# Mutating a minibinder against bacteriophage HK97-gp10

The target is bacteriophage HK97-gp10, a tail component.

Target sequence: MATNVNKSAVAHARQLIRQGQVEKGHGDWSAHQPSTDQENTFIDREGMEAFGKWYLGIETDQADQNKGHYKFPYGDFKRVHRGGLIAAKQRAAQNHYDDIEKAADKLIALIGE

Starting binder sequence: QNLKKLTAAEEDKLFAKILTELTRERYEKLARESGRPMTKDDYDKASREVSKEAYEEFLEAKKKR

A model of the two together, with the target as the first chain:
Amino acid sequence: MATNVNKSAVAHARQLIRQGQVEKGHGDWSAHQPSTDQENTFIDREGMEAFGKWYLGIETDQADQNKGHYKFPYGDFKRVHRGGLIAAKQRAAQNHYDDIEKAADKLIALIGE
Amino acid sequence: QNLKKLTAAEEDKLFAKILTELTRERYEKLARESGRPMTKDDYDKASREVSKEAYEEFLEAKKKR
């Protein structure tokens, strides 16, 4: 099994941060983590490629048309969430995915204060 | 009103610590309840379930600083 950083998602998150599309508080993530219904609605509306840009990791043992191919959400399909990046970093560290952990760290630093 | 302000990095560390602790507690509870080997998806579920509690505990911890 291989879990890789999703470079298109990192680039997408970086662009959103530079545009100011960021929730800097930690509490917004608790209220805005994507639900299964929200994920399905987004995929139906925007497609799997757009969906994948919201997840920092790719699971190569899953087909790329499956939601399970994409892991480590960092936002709510509108904005990058600082709390989401922290959760992604925590999960990457737990599972020893150093590249994903480092990517989340760099994005958190880019948000700043 | 004499509470020290945390830097953004200090707040991130505090929130991450609380989230990690609560996630692991919930994860262990899921393991006991299910009786099956736990997966990465179960850790994600635990993290989602404790998210609000973690934020509330984070706010309380900030008040004491």
């Amino acid at each position: 099994m291989a879990t890789n950083v999703n470079k298109s998602a990192v680039a997408h998150a970086r662009q959103l941060i530079r545009q100011g599309q960021v929730e800097k508080g930690h509490g917004d993530w608790s209220a805005h983590q994507p639900s299964t219904d929200q994920e399905n609605t987004f995929i139906d509306r925007e497609g799997m490629e757009a969906f994948g840009k919201w997840y920092l990791g790719i699971e190569t043992d899953q087909a790329d048309q499956n939601k399970g191919h994409y892991k480590f959400p960092y936002g709510d399909f509108k904005r990058v969430h600082r709390g989401g990046l922290i959760a992604a970093k925590q999960r990457a560290a737990q599972n020893h995915y150093d590249d994903i952990e480092k990517a989340a760290d760099k994005l958190i630093a880019l948000i700043g204060e | 009103q004499n509470l020290k302000k945390l830097t953004a990095a200090e707040e991130d560390k505090l929130f991450a610590k609380i989230l990690t602790e609560l996630t692991r507690e919930r994860y262990e509870k899921l393991a006991r309840e299910s009786g099956r080997p736990m997966t990465k998806d179960d850790y994600d579920k635990a993290s989602r379930e404790v998210s609000k509690e973690a934020y509330e505990e984070f706010l309380e911890a900030k008040k004491k600083r």

All structures and binding outcomes here come from computed models of the interface, not from measurements.

## D12V

Problem: Asp12, in binder helix 1, hydrogen-bonds to target His26, forms a salt bridge with Arg82 and rests against Ile86. What does D12V do?

Solution: Predicted binding is reduced, and the starting design remains the current lead. The mutant cannot be placed reliably on the target, so its contacts are unknown. Valine can form neither polar interaction, which probably explains the loss.

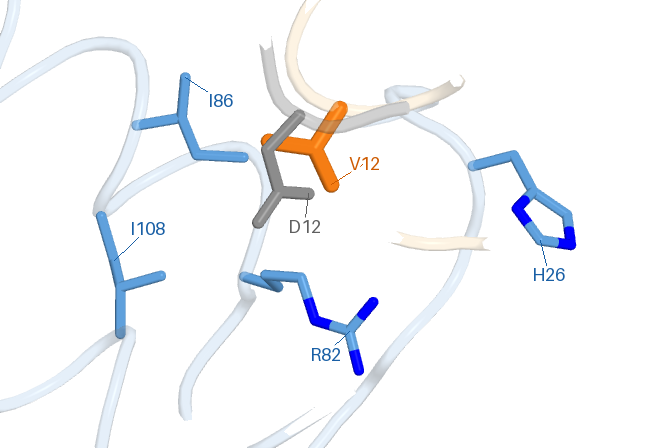
D12V beside target His26, Arg82 and Ile86, with the old side chain gray, the new one orange and target residues blue. These views use one predicted model apiece and draw its polar contacts as dashes; the description keeps to bonds found in a majority of the models.

## A16G

Problem: Ala16, in binder helix 1, only grazes target Ile86. What follows when A16G removes its methyl group?

Solution: The modelled interface improves, and this mutant becomes the current lead. Gly16 lightly brushes target Ile86 and Gln90. Glycine usually costs helix stability, but here it may let the helix settle more comfortably against the target; the contacts alone do not explain the gain.

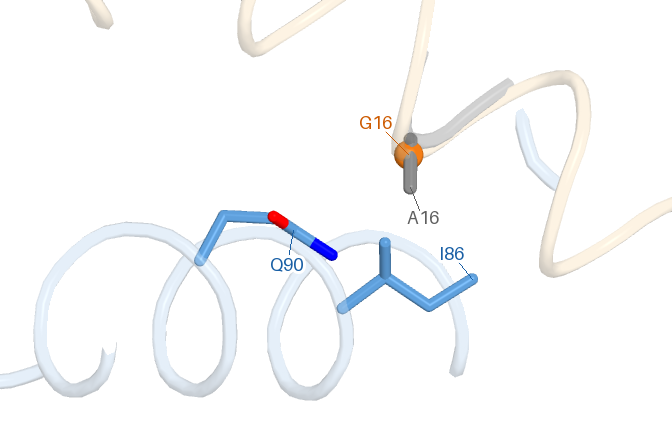
A16G with target Ile86 and Gln90.

## S51P

Problem: Ser51, in binder helix 2, lies against target Ser30 and hydrogen-bonds to Gln33. How does S51P fare?

Solution: It outperforms the current lead in silico by a wide margin and is carried forward. Pro51 sits against target Trp29 and Ser30. Binder Leu19 also gains contact with target Ile86, and binder Arg48 gains a backbone hydrogen bond with target Gln33. Nonpolar contact with the tryptophan may outweigh both the lost serine bond and proline's tendency to strain a helix.

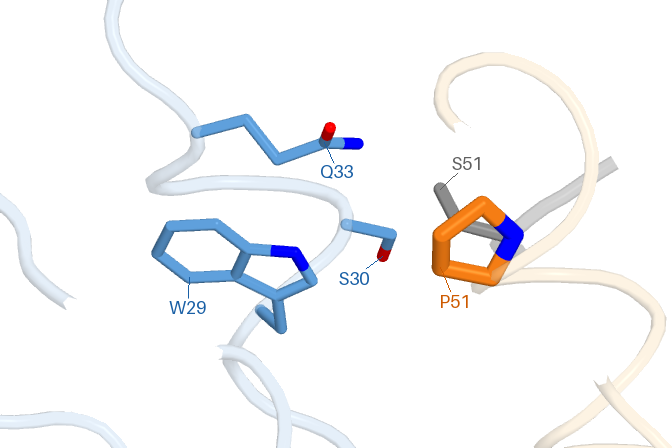
S51P with target Trp29, Ser30 and Gln33.

## L19F

Problem: Leu19, in binder helix 1, touches target Ile86 and Ala87. What is the effect of putting an aromatic ring there with L19F?

Solution: The mutation is predicted to be damaging, so leucine stays. Phe19 contacts target Ala87 and Gln90 but no longer Ile86. The larger, flatter side chain probably fits this small hydrophobic patch less well.

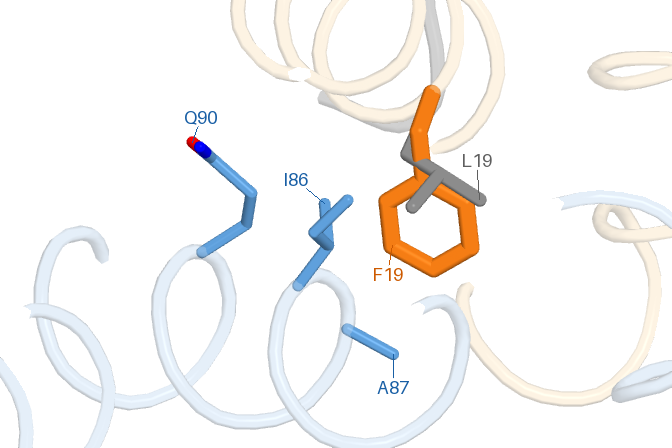
L19F with target Ile86, Ala87 and Gln90.

## F58G

Problem: Phe58, in binder helix 2, leans on target His26. What happens with F58G?

Solution: Predicted binding is greatly reduced, and the mutant is dropped. No dependable bound arrangement emerges. Glycine removes the ring that covered the histidine and may also loosen the helix, and either effect could contribute.

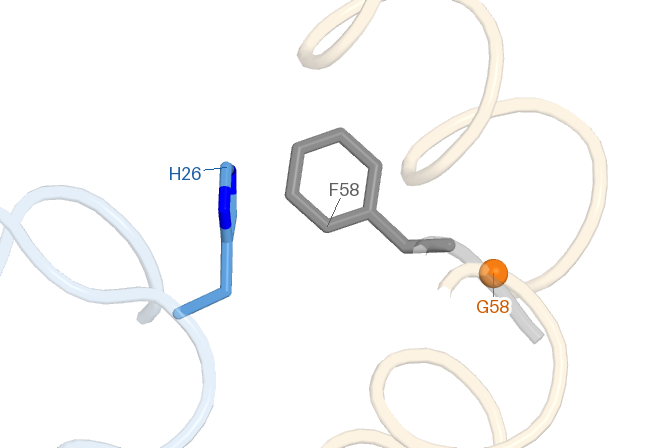
F58G with target His26.

## S47A

Problem: Ser47, in binder helix 2, sits against target Arg91. How does the interface respond when S47A removes the hydroxyl?

Solution: Predicted binding is essentially unchanged, and the current lead keeps serine. Ala47 still touches target Arg91, while binder Thr20 gains a hydrogen bond to target Gln90. A small side chain seems sufficient here, with or without a hydroxyl.

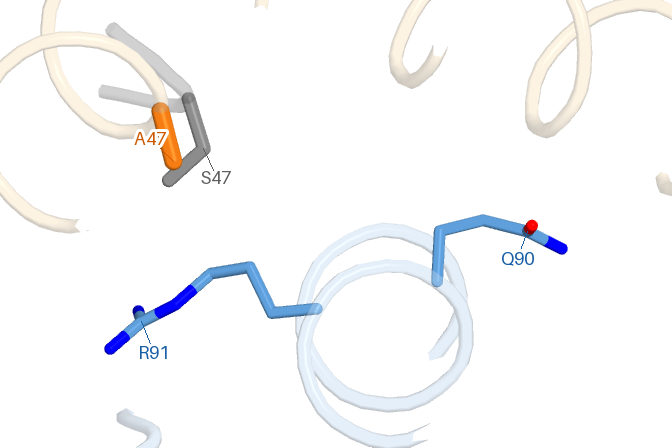
S47A with target Gln90 and Arg91.

## F15Y and K40N

Problem: Binder Phe15, in helix 1, contacts target His26 and Ile86, while binder Lys40, in helix 2, hydrogen-bonds to target Tyr97. What do F15Y and K40N do together?

Solution: The modelled interface deteriorates sharply, and neither mutation is kept. Tyr15 retains both contacts and adds target Gly83, while Asn40 bonds to target Glu59 instead of Tyr97. Binder Ser47 loses target Arg91, and binder Arg48 loses its backbone bond with target Gln33. Burying the tyrosine hydroxyl may be costly, but either mutation could be responsible.

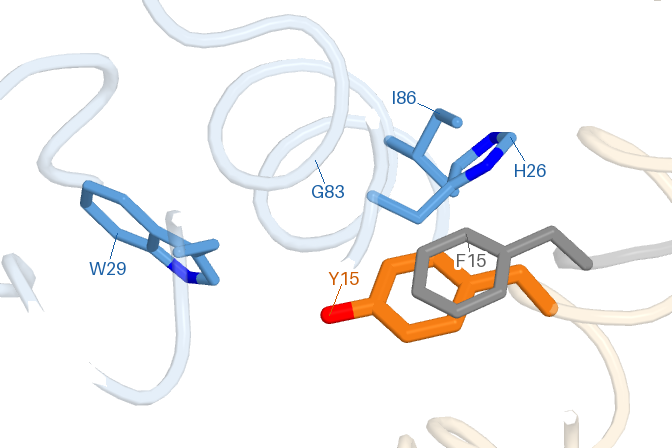
F15Y with target His26, Trp29, Gly83 and Ile86.

## K40D

Problem: Binder Lys40 hydrogen-bonds to target Tyr97 in the current lead. What comes of reversing its charge with K40D?

Solution: The mutant underperforms severely in silico and is set aside. The binder shifts on the target, with Asp40 now hydrogen-bonding to target His26 and touching Arg82, while binder Ser47 leaves target Arg91. In this sequence, the reversed charge may favor a different, poorer placement.

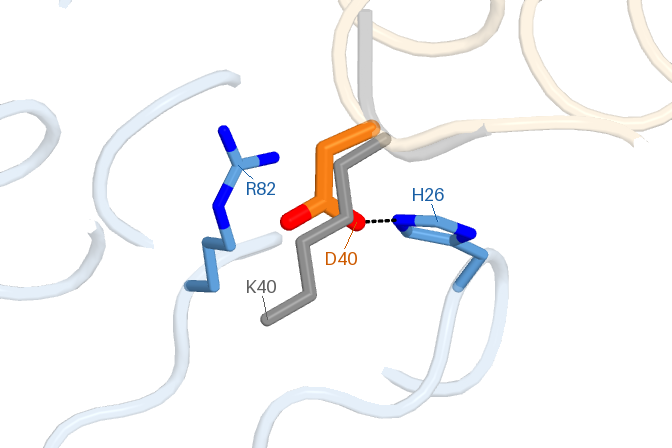
K40D with target His26 and Arg82, the old binder laid onto the new pose.

## G16A and R24K

Problem: In binder helix 1, Gly16 skims target Ile86 and Gln90, and binder Arg24 hydrogen-bonds to target Gln94. How does a mutant with G16A and R24K compare?

Solution: Predicted binding is reduced, leaving the current lead in place. Ala16 presses against target Gln90, and Lys24 finds no lasting partner. Lysine may lack the reach to replace arginine's bond, but the restored alanine, already less favorable than glycine on its own, could also account for the decline.

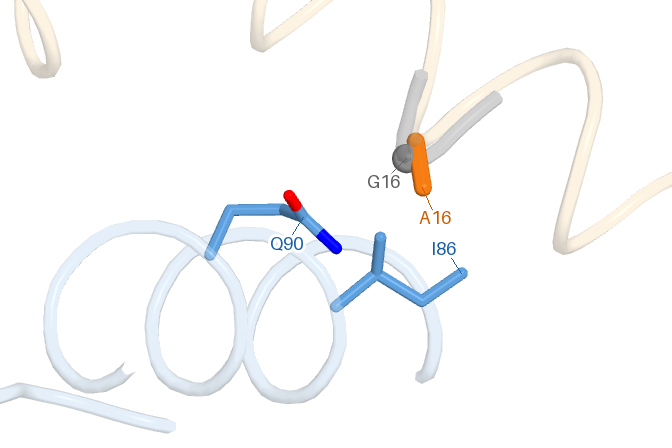
G16A with target Ile86 and Gln90.

## D44E and P51Y

Problem: In binder helix 2, Asp44 lies against target Arg91 in a salt bridge, and binder Pro51 touches target Trp29 and Ser30. What results from D44E with P51Y?

Solution: The pair is predicted to be advantageous, giving a new current lead. Glu44 preserves the contact and salt bridge. Tyr51 keeps target Trp29 and Ser30, adds Gly83 and hydrogen-bonds to the backbone of His26. Binder Arg48 trades its backbone bond with target Gln33 for packing, and binder Leu19 loses target Ile86. The tyrosine's added contacts offer a plausible explanation, though neither mutation is tested alone.

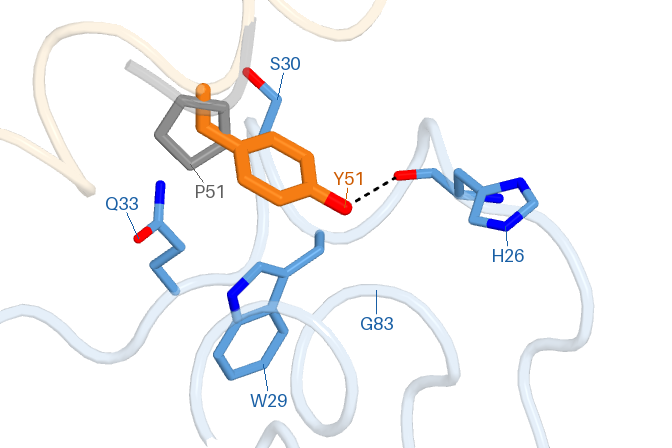
P51Y with target His26, Trp29, Ser30 and Gly83.

## S47A in the Glu44 and Tyr51 background

Problem: Binder Ser47 still touches target Arg91, but now has new neighbors one helical turn away on each side. What does S47A do in this setting?

Solution: It is again predicted to be tolerated, with no clear change, and serine is retained. Ala47 keeps the contact with target Arg91, which supports the inference that the hydroxyl contributes little in these designs.

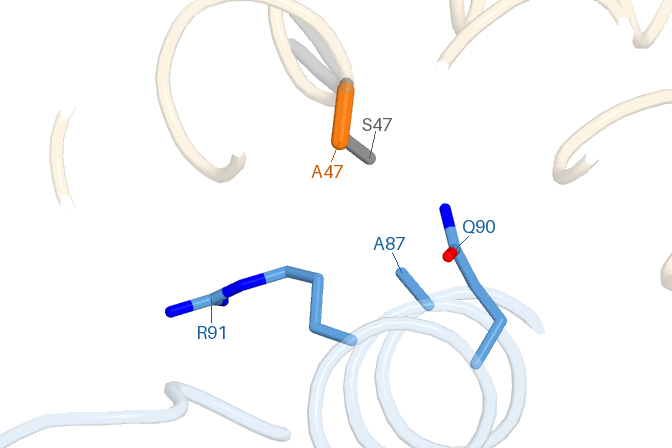
S47A with target Ala87, Gln90 and Arg91.

## Y43P and Y51P

Problem: In binder helix 2, Tyr43 rests on target Arg91 and Gln94. Binder Tyr51 contacts target Trp29, Ser30 and Gly83 and bonds to the His26 backbone. How do Y43P and Y51P fare together?

Solution: Predicted binding is strongly reduced, so both tyrosines stay. Pro43 makes no consistent target contact, and Pro51 keeps only target Trp29 and Ser30. Binder Thr23, Arg24 and Lys40 lose contacts, although binder Phe15 and Arg48 gain others. Proline is accommodated at position 51 in earlier leads, so helix disruption at position 43 is a reasonable, unproven suspect.

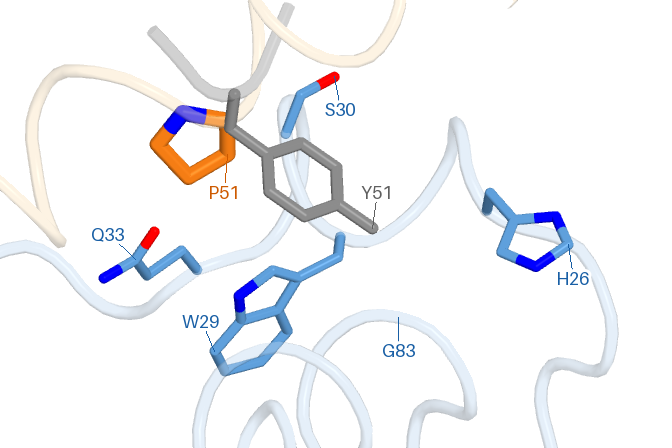
Y51P with target His26, Trp29, Ser30 and Gly83.

## A8T and K40D

Problem: Ala8, in binder helix 1, touches target Glu113. Binder Lys40 now forms a salt bridge with target Glu59 and lies against Tyr97. What happens when A8T accompanies K40D?

Solution: Predicted binding is improved, and both mutations enter the current lead. Thr8 still touches target Glu113. Asp40 nestles against target Arg91 and Asn95, making a salt bridge and a hydrogen bond, respectively. Binder Asp41 also pairs with target Arg91, and binder Ser47 replaces binder Thr23 in bonding to target Gln90.

An acidic cluster around the arginine may be the benefit. Since K40D alone is very damaging in the earlier model, its effect seems to depend on context, perhaps on binder Thr8, Glu44 or Tyr51.

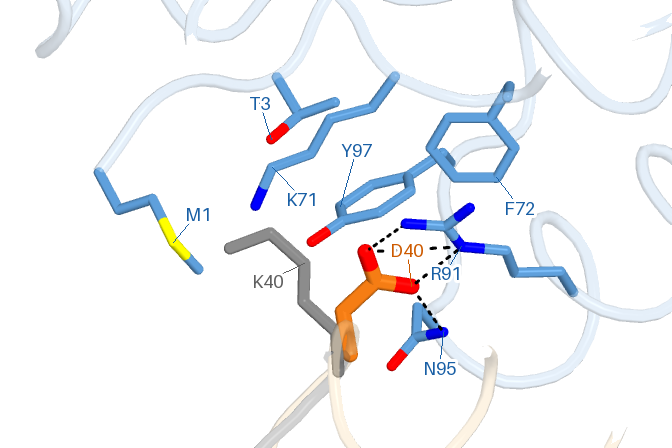
K40D with target Lys71, Arg91, Asn95 and Tyr97.

## F15Y and Y51W

Problem: Binder Phe15 meets target His26 and Ile86, while binder Tyr51 bonds to the target's His26 backbone and touches Trp29, Ser30 and Gly83. What follows from enlarging both with F15Y and Y51W?

Solution: This mutant underperforms heavily in silico and is discarded. Tyr15 keeps the same partners. Trp51 holds target Trp29 and Ser30 and reaches Gln33 and Ala87, but gives up Gly83 and the backbone bond. Binder Ser47 also loses its bond to target Gln90. The bulkier ring may fit poorly, though F15Y, now part of two large setbacks, could be equally responsible.

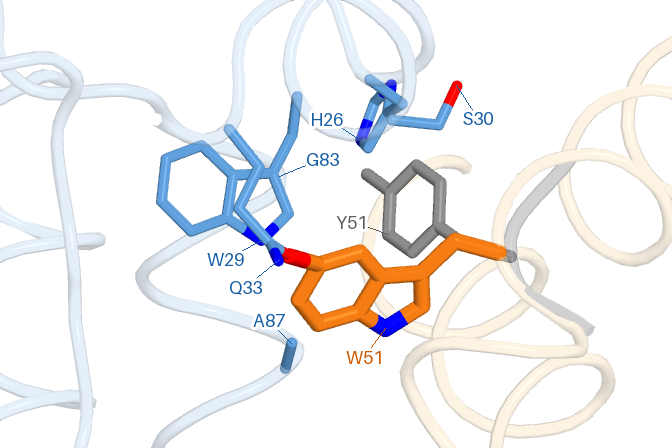
Y51W with target His26, Trp29, Ser30, Gln33, Gly83 and Ala87.

## F15E and Y43R

Problem: Binder Phe15 covers target His26 and Ile86. Binder Tyr43 lies along target Gln90, Arg91 and Gln94, hydrogen-bonding to Gln90. What do F15E and Y43R do?

Solution: The combination is predicted to be highly damaging and is not kept. The binder's placement is too uncertain to assign contacts. Glutamate beside a hydrophobic isoleucine and arginine beside another arginine are both plausible mismatches, and their effects cannot be separated.

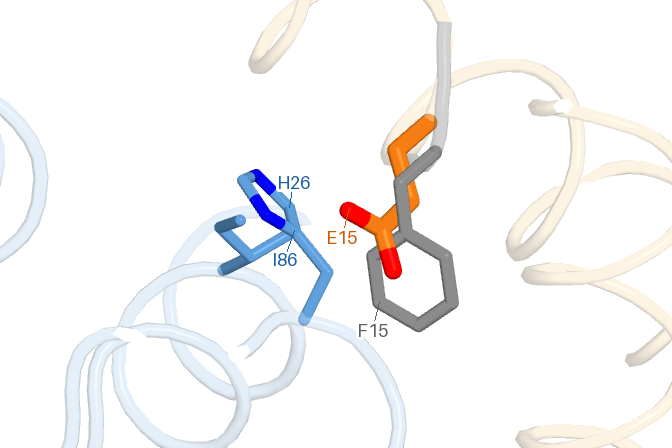
F15E with target His26 and Ile86.

## F15A and T20Y

Problem: In binder helix 1, Phe15 contacts target His26 and Ile86, whereas binder Thr20 just reaches target Gln90. What is the result of redistributing bulk through F15A and T20Y?

Solution: The modelled interface deteriorates greatly, and the current lead stands. The binder moves, with Ala15 touching only target His26 and Tyr20 meeting target Lys89 and Gln90. Binder Asp12 loses target His26 and Ile86, and binder Thr8 loses target Glu113. Removing one ring may release that end of the helix, or adding the other may lever it away.

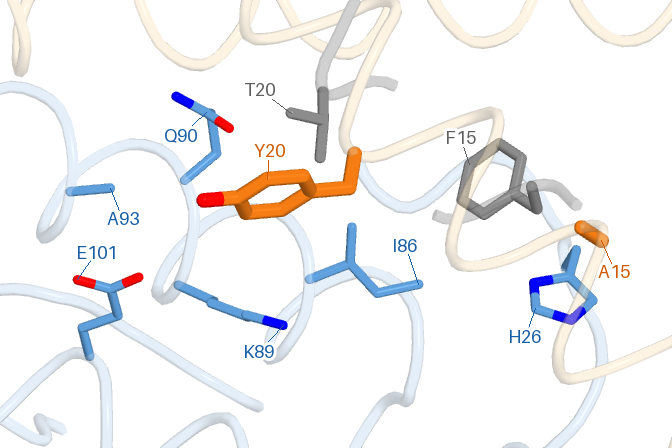
T20Y and F15A with target His26, Ile86, Lys89 and Gln90, the old binder laid onto the new pose.

## E11S and Y43Q

Problem: Glu11, in binder helix 1, has only marginal contact with target His26. Binder Tyr43 spans target Gln90, Arg91 and Gln94 and bonds to Gln90. How does E11S with Y43Q compare?

Solution: Predicted binding is reduced, and neither mutation is adopted. Ser11 remains peripheral, while Gln43 touches target Arg91 and hydrogen-bonds to Gln94 and Asn95. Despite some new contacts elsewhere, binder Arg24 loses target Gln94, binder Leu19 loses target Gln90, and binder Asp40 loses its salt bridge and nears the like-charged target Glu59. The new bonds may not compensate for the ring's broad packing, although E11S could contribute.

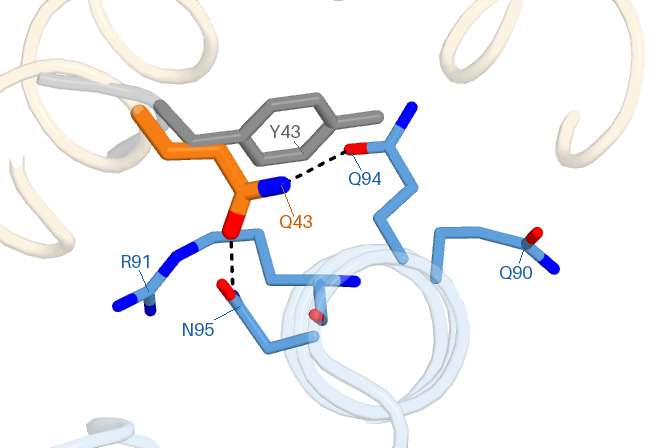
Y43Q with target Gln90, Arg91, Gln94 and Asn95.

## A8T, A16G, K40D, D44E and S51Y together

The best design overall carries these five mutations. It far outperforms the starting binder in silico, and its interface is predicted with confidence.

Final binder sequence: QNLKKLTTAEEDKLFGKILTELTRERYEKLARESGRPMTDDDYEKASREVYKEAYEEFLEAKKKR

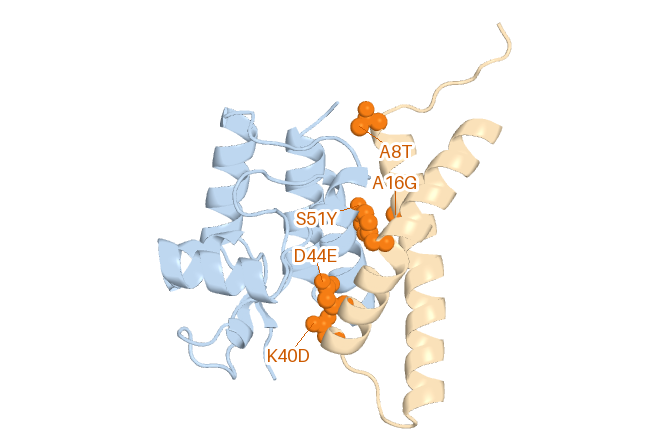
The final complex, with the target pale blue, the binder pale orange and side chains that differ from the start as orange spheres.

## What this target wants from a binder

Around target His26 and Ile86, the predictions favor aromatic cover with a polar anchor. Binder Phe15, Tyr55 and Phe58 surround the histidine, while binder Asp12 bonds to it and pairs with target Arg82. Further along binder helix 1, glycine is preferred to alanine at position 16, and leucine to phenylalanine at 19. Against target Trp29 and Ser30, binder position 51 does well with proline or tyrosine, and tyrosine also bonds to the target backbone.

Around target Arg91, the favored design places acidic binder side chains at positions 40, 41 and 44, although aspartate at 40 depends on the surrounding sequence. Binder Tyr43 supplies broad packing, binder Arg24 reaches target Gln94, and binder position 47 accepts serine or alanine in the backgrounds tested.

The predictions argue against replacing binder Asp12 with valine or stripping the ring from binder Phe58. They also disfavor every mutant that replaces binder Phe15 or Tyr43, or puts lysine at 24 or tryptophan at 51, though that evidence comes only from paired mutations.